# Variants of a nanobody against an eL8-family protein

The target was a ribosomal protein eL8/eL30/eS12/Gadd45 domain-containing protein from Eubacteriales.

Target sequence: MRPDKVLSMIGIAARAGSIASGEFSTEKAVKGGKACLVILAKDASQNTRKHFSDMCGYRHIPLYEYADKKQLGNCIGKECRASMAVTDQNLAGAIVKKLTETEQLNNGGNR

Starting nanobody, numbered sequentially along the chain: QVQLQESGGGLVQPGGSLRLSCAASGFTIDELDIYWVRQAPEKGLEWVSTIEAYDGSTYYKDSVKGRFTVSRDNAKNTLYLQMNSLKPEDAAQYYCATEVNDGYRSKSYRGQGTQVTVSS

Computed backbone of the complex, before any changes:
Amino acid sequence: MRPDKVLSMIGIAARAGSIASGEFSTEKAVKGGKACLVILAKDASQNTRKHFSDMCGYRHIPLYEYADKKQLGNCIGKECRASMAVTDQNLAGAIVKKLTETEQLNNGGNR
Amino acid sequence: QVQLQESGGGLVQPGGSLRLSCAASGFTIDELDIYWVRQAPEKGLEWVSTIEAYDGSTYYKDSVKGRFTVSRDNAKNTLYLQMNSLKPEDAAQYYCATEVNDGYRSKSYRGQGTQVTVSS
């Protein structure tokens, strides 16, 4: 229960140089074609959420909301981060799998 | 205390094989996600593969898919990286690593590394 699998994998991605974080660096990674996945904090501002939602939608980059700014910052050795980009395609896929597995379990697959 | 020790590196010719070992102490090998990363002089640190806690799902960097296989032996508390069809670009210091995050703080653990050299 008490390692968060998503935050832990983001941490490894950061140690391997595959995370761009903060609004400027995340946007640069998205616009530069390096972003394979964008993660937003659930407590990101509406402006931040709309900005990256529009940008990622146009470019067909997966976008997920997870954790809060403090948790996202802490897993990469920073204080707070509203946004980050994963820049390795396979790490991004592995992180997405953990995110969607958690989402499927929480939502149950009920209709 | 969490500790990881890599071994099994060496000199191999292109197309050859090596099996790296990662012996764990202070935790059970299947209770944390474990990662293989490598560092070549020109390239910086690079993620290679992951094995997930408990169910053992595995993930690989595209450049090693089909050539590298991660496995673990819970009885020996040891993780393995089987590397086949080695190429010069696979030459690096290889580390096994884990990350423990409690939601607010993270602690990274890795071993001393083991050197893989591929002659050209």

All structures and changes in binding described here were computed, and none was measured.

## Tyr104→His

Once Tyr104→His was introduced, the predicted interaction with the target persisted essentially unaltered. Both residues at this CDR3 position hydrogen-bonded to target Asn74 through the backbone, which may explain why the ring's identity mattered little. Elsewhere, binder Asp33 switched its salt bridge from target Lys98 to Lys5. The starting design remained the template, the best design so far and the basis for the next variant.

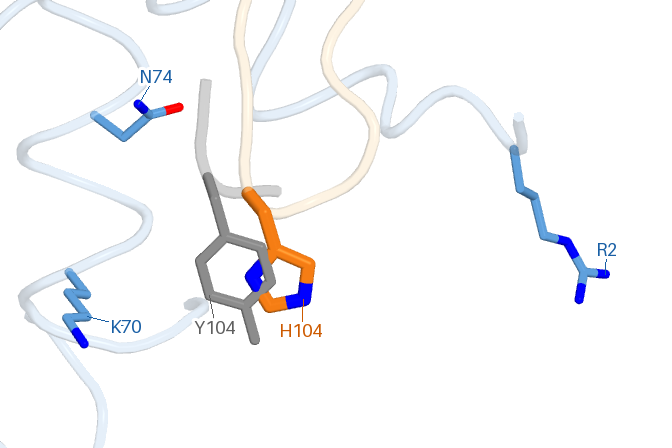
Tyr104→His, with the old side chain in gray, the new one in orange and target Arg2, Lys70 and Asn74 in blue. In every panel, a dashed line is a polar contact in that particular model; the text goes by what most predictions agree on, which may be fewer bonds.

## Ser106→Thr

The Ser106→Thr variant looked, in the prediction, like a far worse binder than the template. In CDR3, the serine had only grazed target Arg15, Asn74 and Cys75. With threonine, the complex could not be modelled reliably, so crowding by the added methyl group was only a possible explanation. Serine was kept.

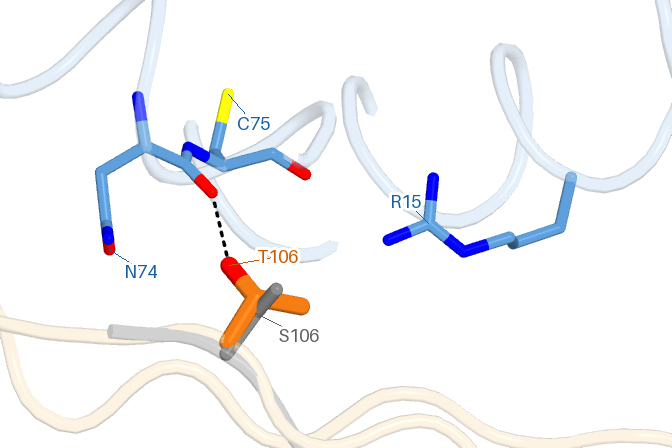
Ser106→Thr beside target Arg15, Asn74 and Cys75.

## Asn101→Pro

With Asn101→Pro in place, the target was predicted to be engaged far worse than by the template. This CDR3 asparagine had packed against target Leu7 and Ser8 and shared a main-chain hydrogen bond with Asp4. The variant gave no trustworthy binding geometry and was dropped. Proline lacks an amide hydrogen and restricts the backbone, so it probably disrupted that close pairing of the chains.

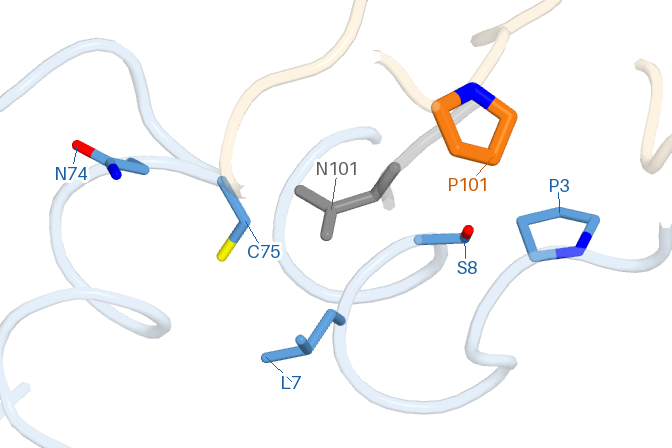
Asn101→Pro among target Pro3, Leu7, Ser8, Asn74 and Cys75.

## Asp33→Phe

It seemed that Asp33→Phe, when placed in the template, was highly favorable to predicted binding. The CDR1 aspartate had formed a salt bridge with target Lys98, whereas phenylalanine lay against Lys5, Ser8, Met9 and Ile12, along one face of a target helix. Covering this largely nonpolar patch was probably worth more than the ion pair.

Binder Glu52 also gained a salt bridge to target Lys5, binder Asp62 a backbone hydrogen bond to target Asn90, and binder Val100 a contact with target Met1. This variant became the template.

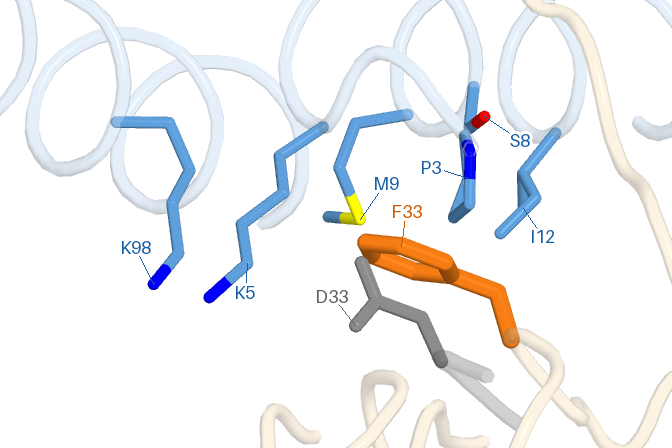
Asp33→Phe with target Pro3, Lys5, Ser8, Met9, Ile12 and Lys98.

## Asp55→Gly

Once Asp55→Gly was introduced, the modelled interaction weakened. The CDR2 aspartate had paired with target Lys5, while glycine made no lasting contact. Binder Glu52 also lost its salt bridge to that lysine, and binder Asn101 its hydrogen bond to target Asn74, although binder Trp47 and Ser57 reached target Ala16 and Lys97, respectively. Glycine's flexibility may have unsettled the loop. The mutation was not kept.

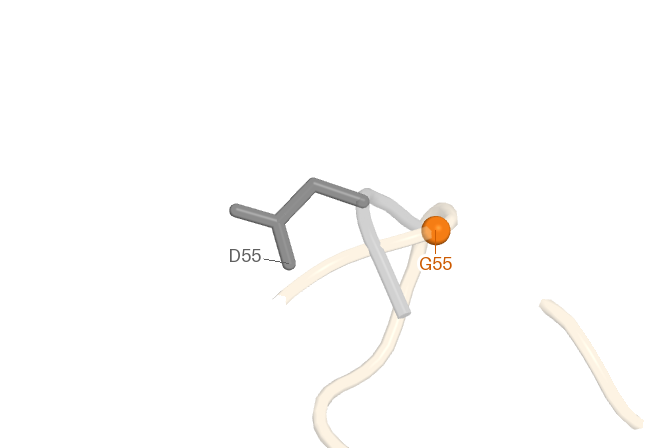
Asp55→Gly, with the old binder laid onto the new pose and no target residue near enough to draw.

## Ser106→Ile

The Ser106→Ile variant was predicted to be a much poorer binder than the template. Serine had merely brushed target Arg15 and Asn74, and isoleucine packed against Asn74 and Cys75. Despite some gains elsewhere, binder Glu99 lost its packing against target Gly11 and Ile12, and binder Val100 against target Met1. The branched side chain may have made room for itself by displacing other parts of CDR3. Serine again stayed.

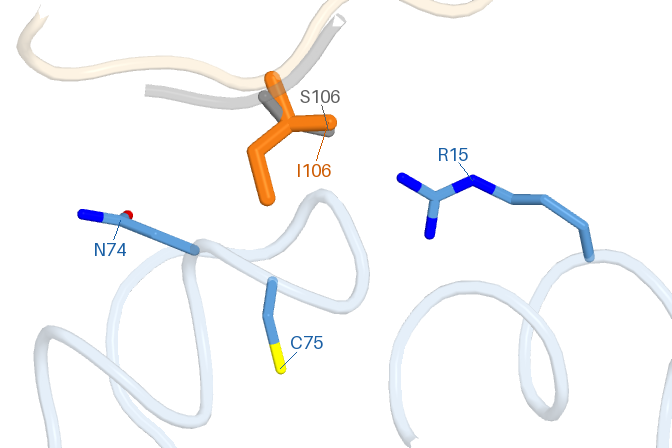
Ser106→Ile next to target Arg15, Asn74 and Cys75.

## Val100→Tyr

With Val100→Tyr in place, the model had the target engaged better than by the template. In CDR3, valine had rested against target Met1 and Pro3. Tyrosine kept the Pro3 contact and hydrogen-bonded to the backbone of Met1. Binder Phe33 and Ala53 also reached Pro3, and binder Tyr54 met target Arg2, though binder Asn101 lost its hydrogen bond to target Asn74. A closer fit around the target's N-terminal loop probably accounted for the gain, and the mutation was carried forward.

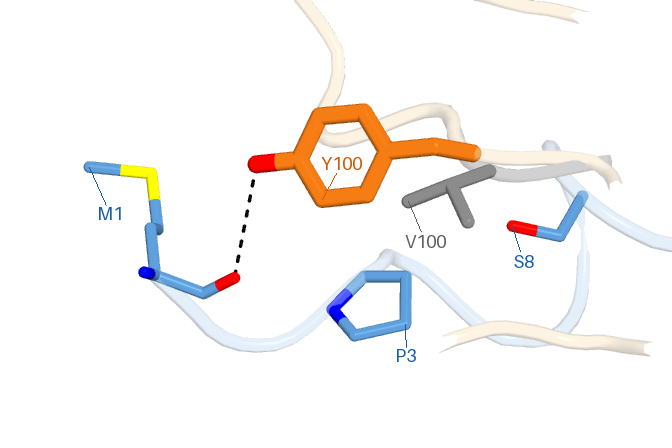
Val100→Tyr beside target Met1, Pro3 and Ser8.

## Glu52→Trp

Placed in the template, Glu52→Trp seemed unfavorable to computed binding. The CDR2 glutamate had formed salt bridges with target Lys5 and Lys98. Tryptophan packed against target Arg2 and Lys5 but offered no negative charge, which likely suited this basic patch less well. Binder Asp55 also lost its salt bridge to Lys5, and binder Ala53 its contact with target Pro3. Glutamate was retained.

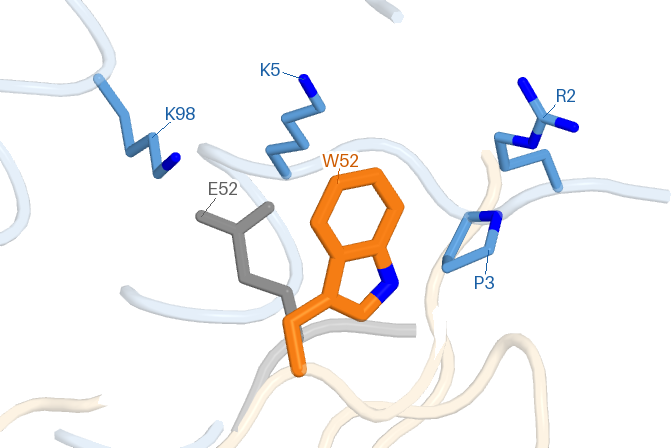
Glu52→Trp among target Arg2, Pro3, Lys5 and Lys98.

## Ile34→Asn

Once Ile34→Asn was introduced, the predicted interaction strengthened. Neither residue at this CDR1 position touched the target consistently. Binder Glu99 gained packing against target Arg15, and binder Asn101 regained its hydrogen bond to target Asn74. Meanwhile, binder Ser106 lost contacts with both of those residues, and binder Ser108 stopped packing against Arg15. These mixed shifts did not clearly explain the result. The variant became the template.

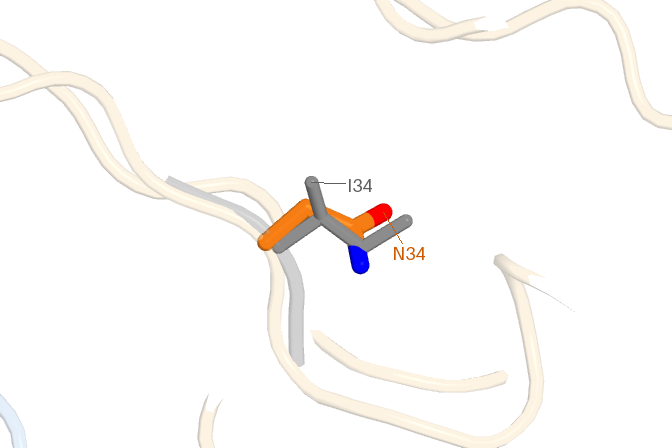
Ile34→Asn, with no target residue close enough to be shown.

## Phe33→Asp

The Phe33→Asp variant, a return to the starting residue, looked like a worse binder than the template in the model. The ring's packing against target Pro3, Lys5, Ser8, Met9 and Ile12 gave way to a hydrogen bond with Ser8. Binder Tyr59 picked up a contact with Met9, apparently too little to replace the lost nonpolar coverage. Phenylalanine stayed.

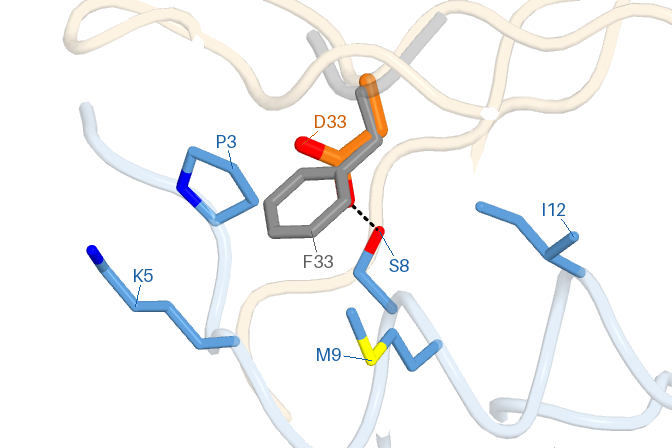
Phe33→Asp facing target Pro3, Lys5, Ser8, Met9 and Ile12.

## Tyr59→Phe

With Tyr59→Phe in place, the target was expected to be engaged about as well as by the template. The CDR2 tyrosine had touched target Ala94 and hydrogen-bonded to Lys98. Lacking the hydroxyl, phenylalanine packed against Ala94, Lys97 and Lys98, which suggested that the hydrogen bond was dispensable. The template did not change.

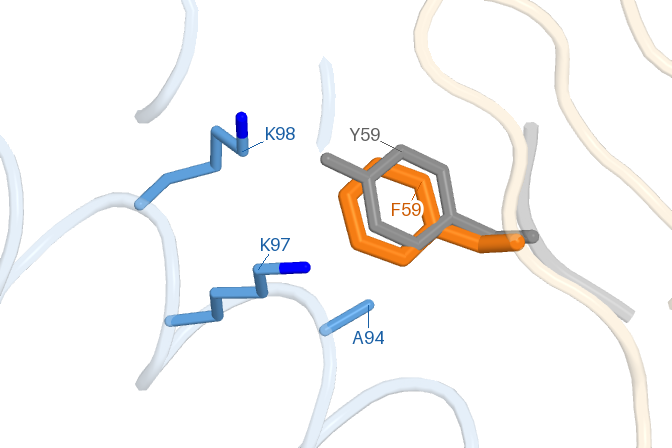
Tyr59→Phe alongside target Ala94, Lys97 and Lys98.

## Phe33→Lys

It seemed that Phe33→Lys was severely unfavorable to predicted binding. Where phenylalanine had covered target Pro3 and the adjoining helix face, no dependable arrangement emerged for lysine, so its contacts could not be read. Losing the ring and bringing a positive charge near target Lys5 were plausible causes. The mutation was discarded.

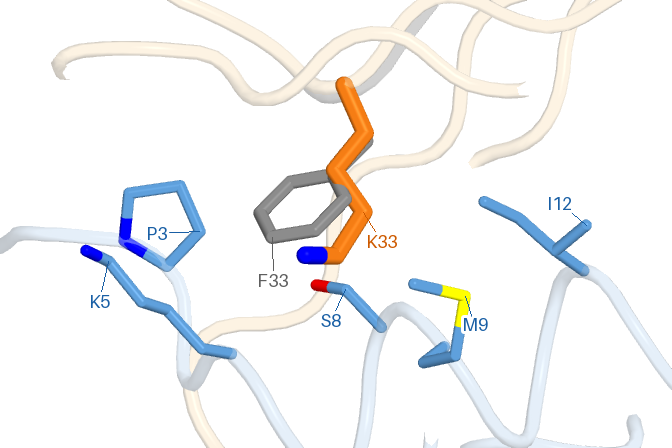
Phe33→Lys with target Pro3, Lys5, Ser8, Met9 and Ile12.

## Tyr100→Arg

After Tyr100→Arg was introduced, the computed interaction remained much the same. Arginine reproduced tyrosine's hydrogen bond to the backbone of target Met1 and its packing against Pro3, while binder Tyr104 gained a backbone hydrogen bond to target Asn74. Reach and a hydrogen-bond donor appeared to matter more here than aromaticity. The template kept tyrosine.

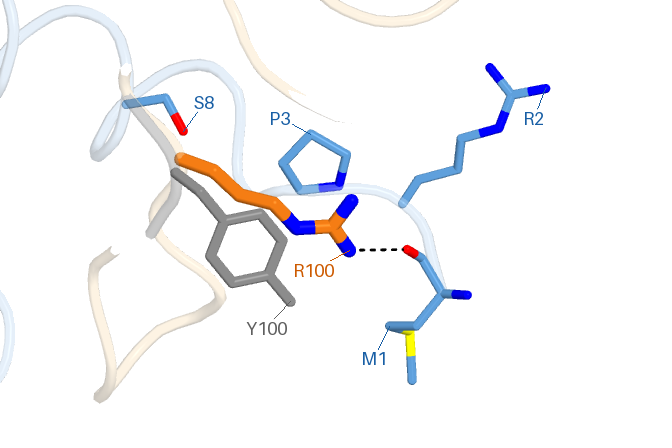
Tyr100→Arg near target Met1, Arg2, Pro3 and Ser8.

## Asn101→Tyr

The Asn101→Tyr variant was modelled as neither a better nor a worse binder than the template. Tyrosine preserved the backbone hydrogen bonds with target Asp4 and Ser8 and the packing against Leu7 and Cys75. It exchanged a hydrogen bond to target Asn74 for packing against Gln71 and Asn74. Taken with the proline result, this suggested that the position depended mainly on its backbone. Asparagine was retained.

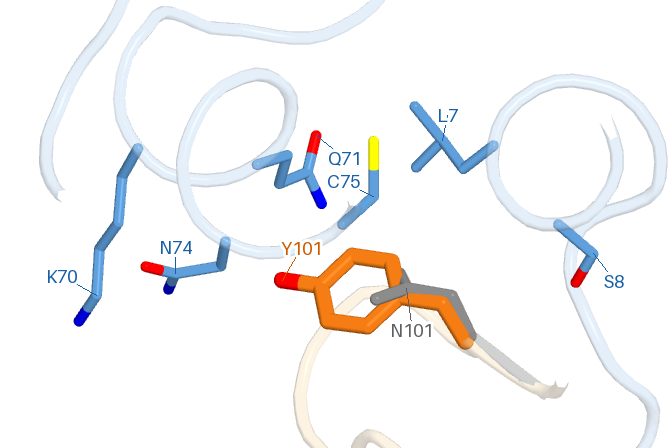
Asn101→Tyr among target Leu7, Ser8, Lys70, Gln71, Asn74 and Cys75.

## Tyr59→Pro

With Tyr59→Pro in place, predicted engagement of the target roughly matched the template's. Proline still touched target Ala94 but made no hydrogen bond to Lys98. Evidently neither the hydroxyl nor the aromatic ring was essential, and this stretch of backbone could accommodate proline. The mutation was not carried forward.

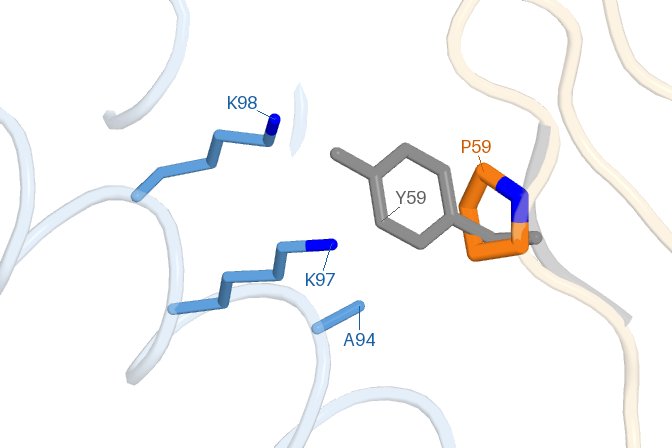
Tyr59→Pro beside target Ala94, Lys97 and Lys98.

## Glu99→Phe

When placed in the template, Glu99→Phe seemed inconsequential for predicted binding. Both residues at this CDR3 position lay against target Ser8, Gly11, Ile12 and Arg15, but only glutamate formed a salt bridge with Arg15. Binder Tyr35 also lost contact with that arginine, while binder Lys61 gained a salt bridge to target Asp88. The preserved packing may have mattered more than the charge, or the changes may have cancelled. Glutamate stayed.

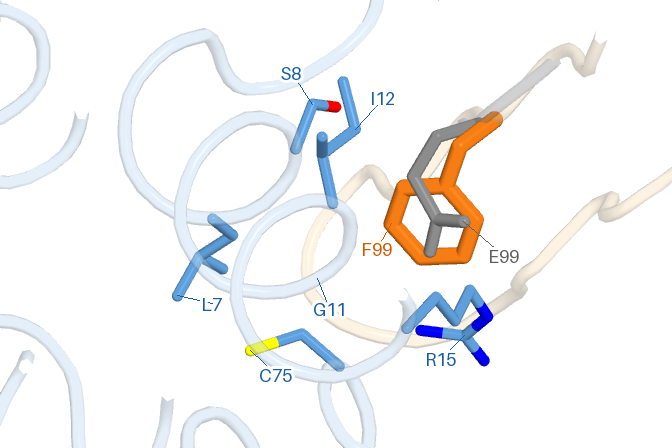
Glu99→Phe with target Leu7, Ser8, Gly11, Ile12, Arg15 and Cys75.

## Asp55→Ser

Once Asp55→Ser was introduced, the modelled interaction persisted at about the same strength. Serine gave up the salt bridge to target Lys5 and found no stable partner, while binder Lys61 paired with target Asp88. Losing the aspartate's salt bridge was therefore unlikely to be the whole reason for glycine's poorer result, and loop flexibility remained a plausible contributor. The template was unchanged.

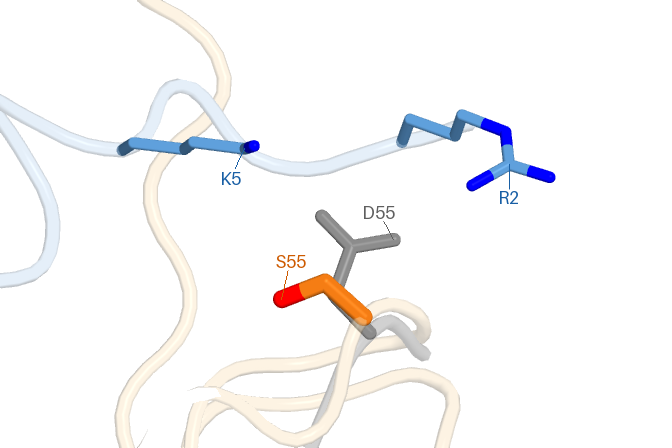
Asp55→Ser near target Arg2 and Lys5.

## The design with Asp33→Phe/Ile34→Asn/Val100→Tyr

The best design overall carried Asp33→Phe/Ile34→Asn/Val100→Tyr. It was predicted to bind far better than the starting nanobody, and its interface was modelled with confidence.

Final sequence: QVQLQESGGGLVQPGGSLRLSCAASGFTIDELFNYWVRQAPEKGLEWVSTIEAYDGSTYYKDSVKGRFTVSRDNAKNTLYLQMNSLKPEDAAQYYCATEYNDGYRSKSYRGQGTQVTVSS

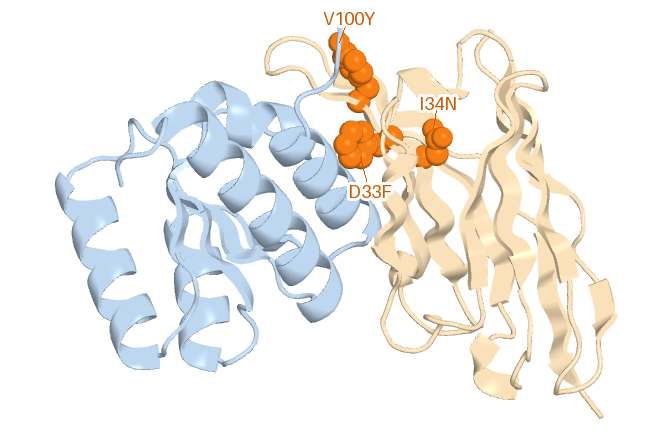
The whole final complex, with the target in pale blue, the binder in pale orange and the side chains that differ from the start as orange spheres.

## What the predictions favored against this target

The predictions favored a binder that covered the target's first helix and the loop preceding it. At binder position 33, the hydrophobic ring of phenylalanine suited that surface better than either charged residue. Position 100 did best with a long hydrogen-bond donor, tyrosine or arginine, reaching the backbone of target Met1. At binder position 52, an acidic side chain bridging target Lys5 and Lys98 was preferred to a bulky aromatic one. Asparagine was favored over isoleucine at binder position 34, presumably indirectly.

Other binder positions contributed with more freedom. Position 101 accepted asparagine or tyrosine with its backbone hydrogen bonds intact, position 99 packed against the helix as glutamate or phenylalanine, and position 59 tolerated tyrosine, phenylalanine or proline. Framework residues Trp47 and Asp62 completed the interface around target Asn90 but were never varied.

In the binder, the predictions argued most strongly against lysine at 33, proline at 101, and the β-branched threonine or isoleucine in place of the small serine at 106. Aspartate at 33, tryptophan at 52 and glycine at 55 were also disfavored.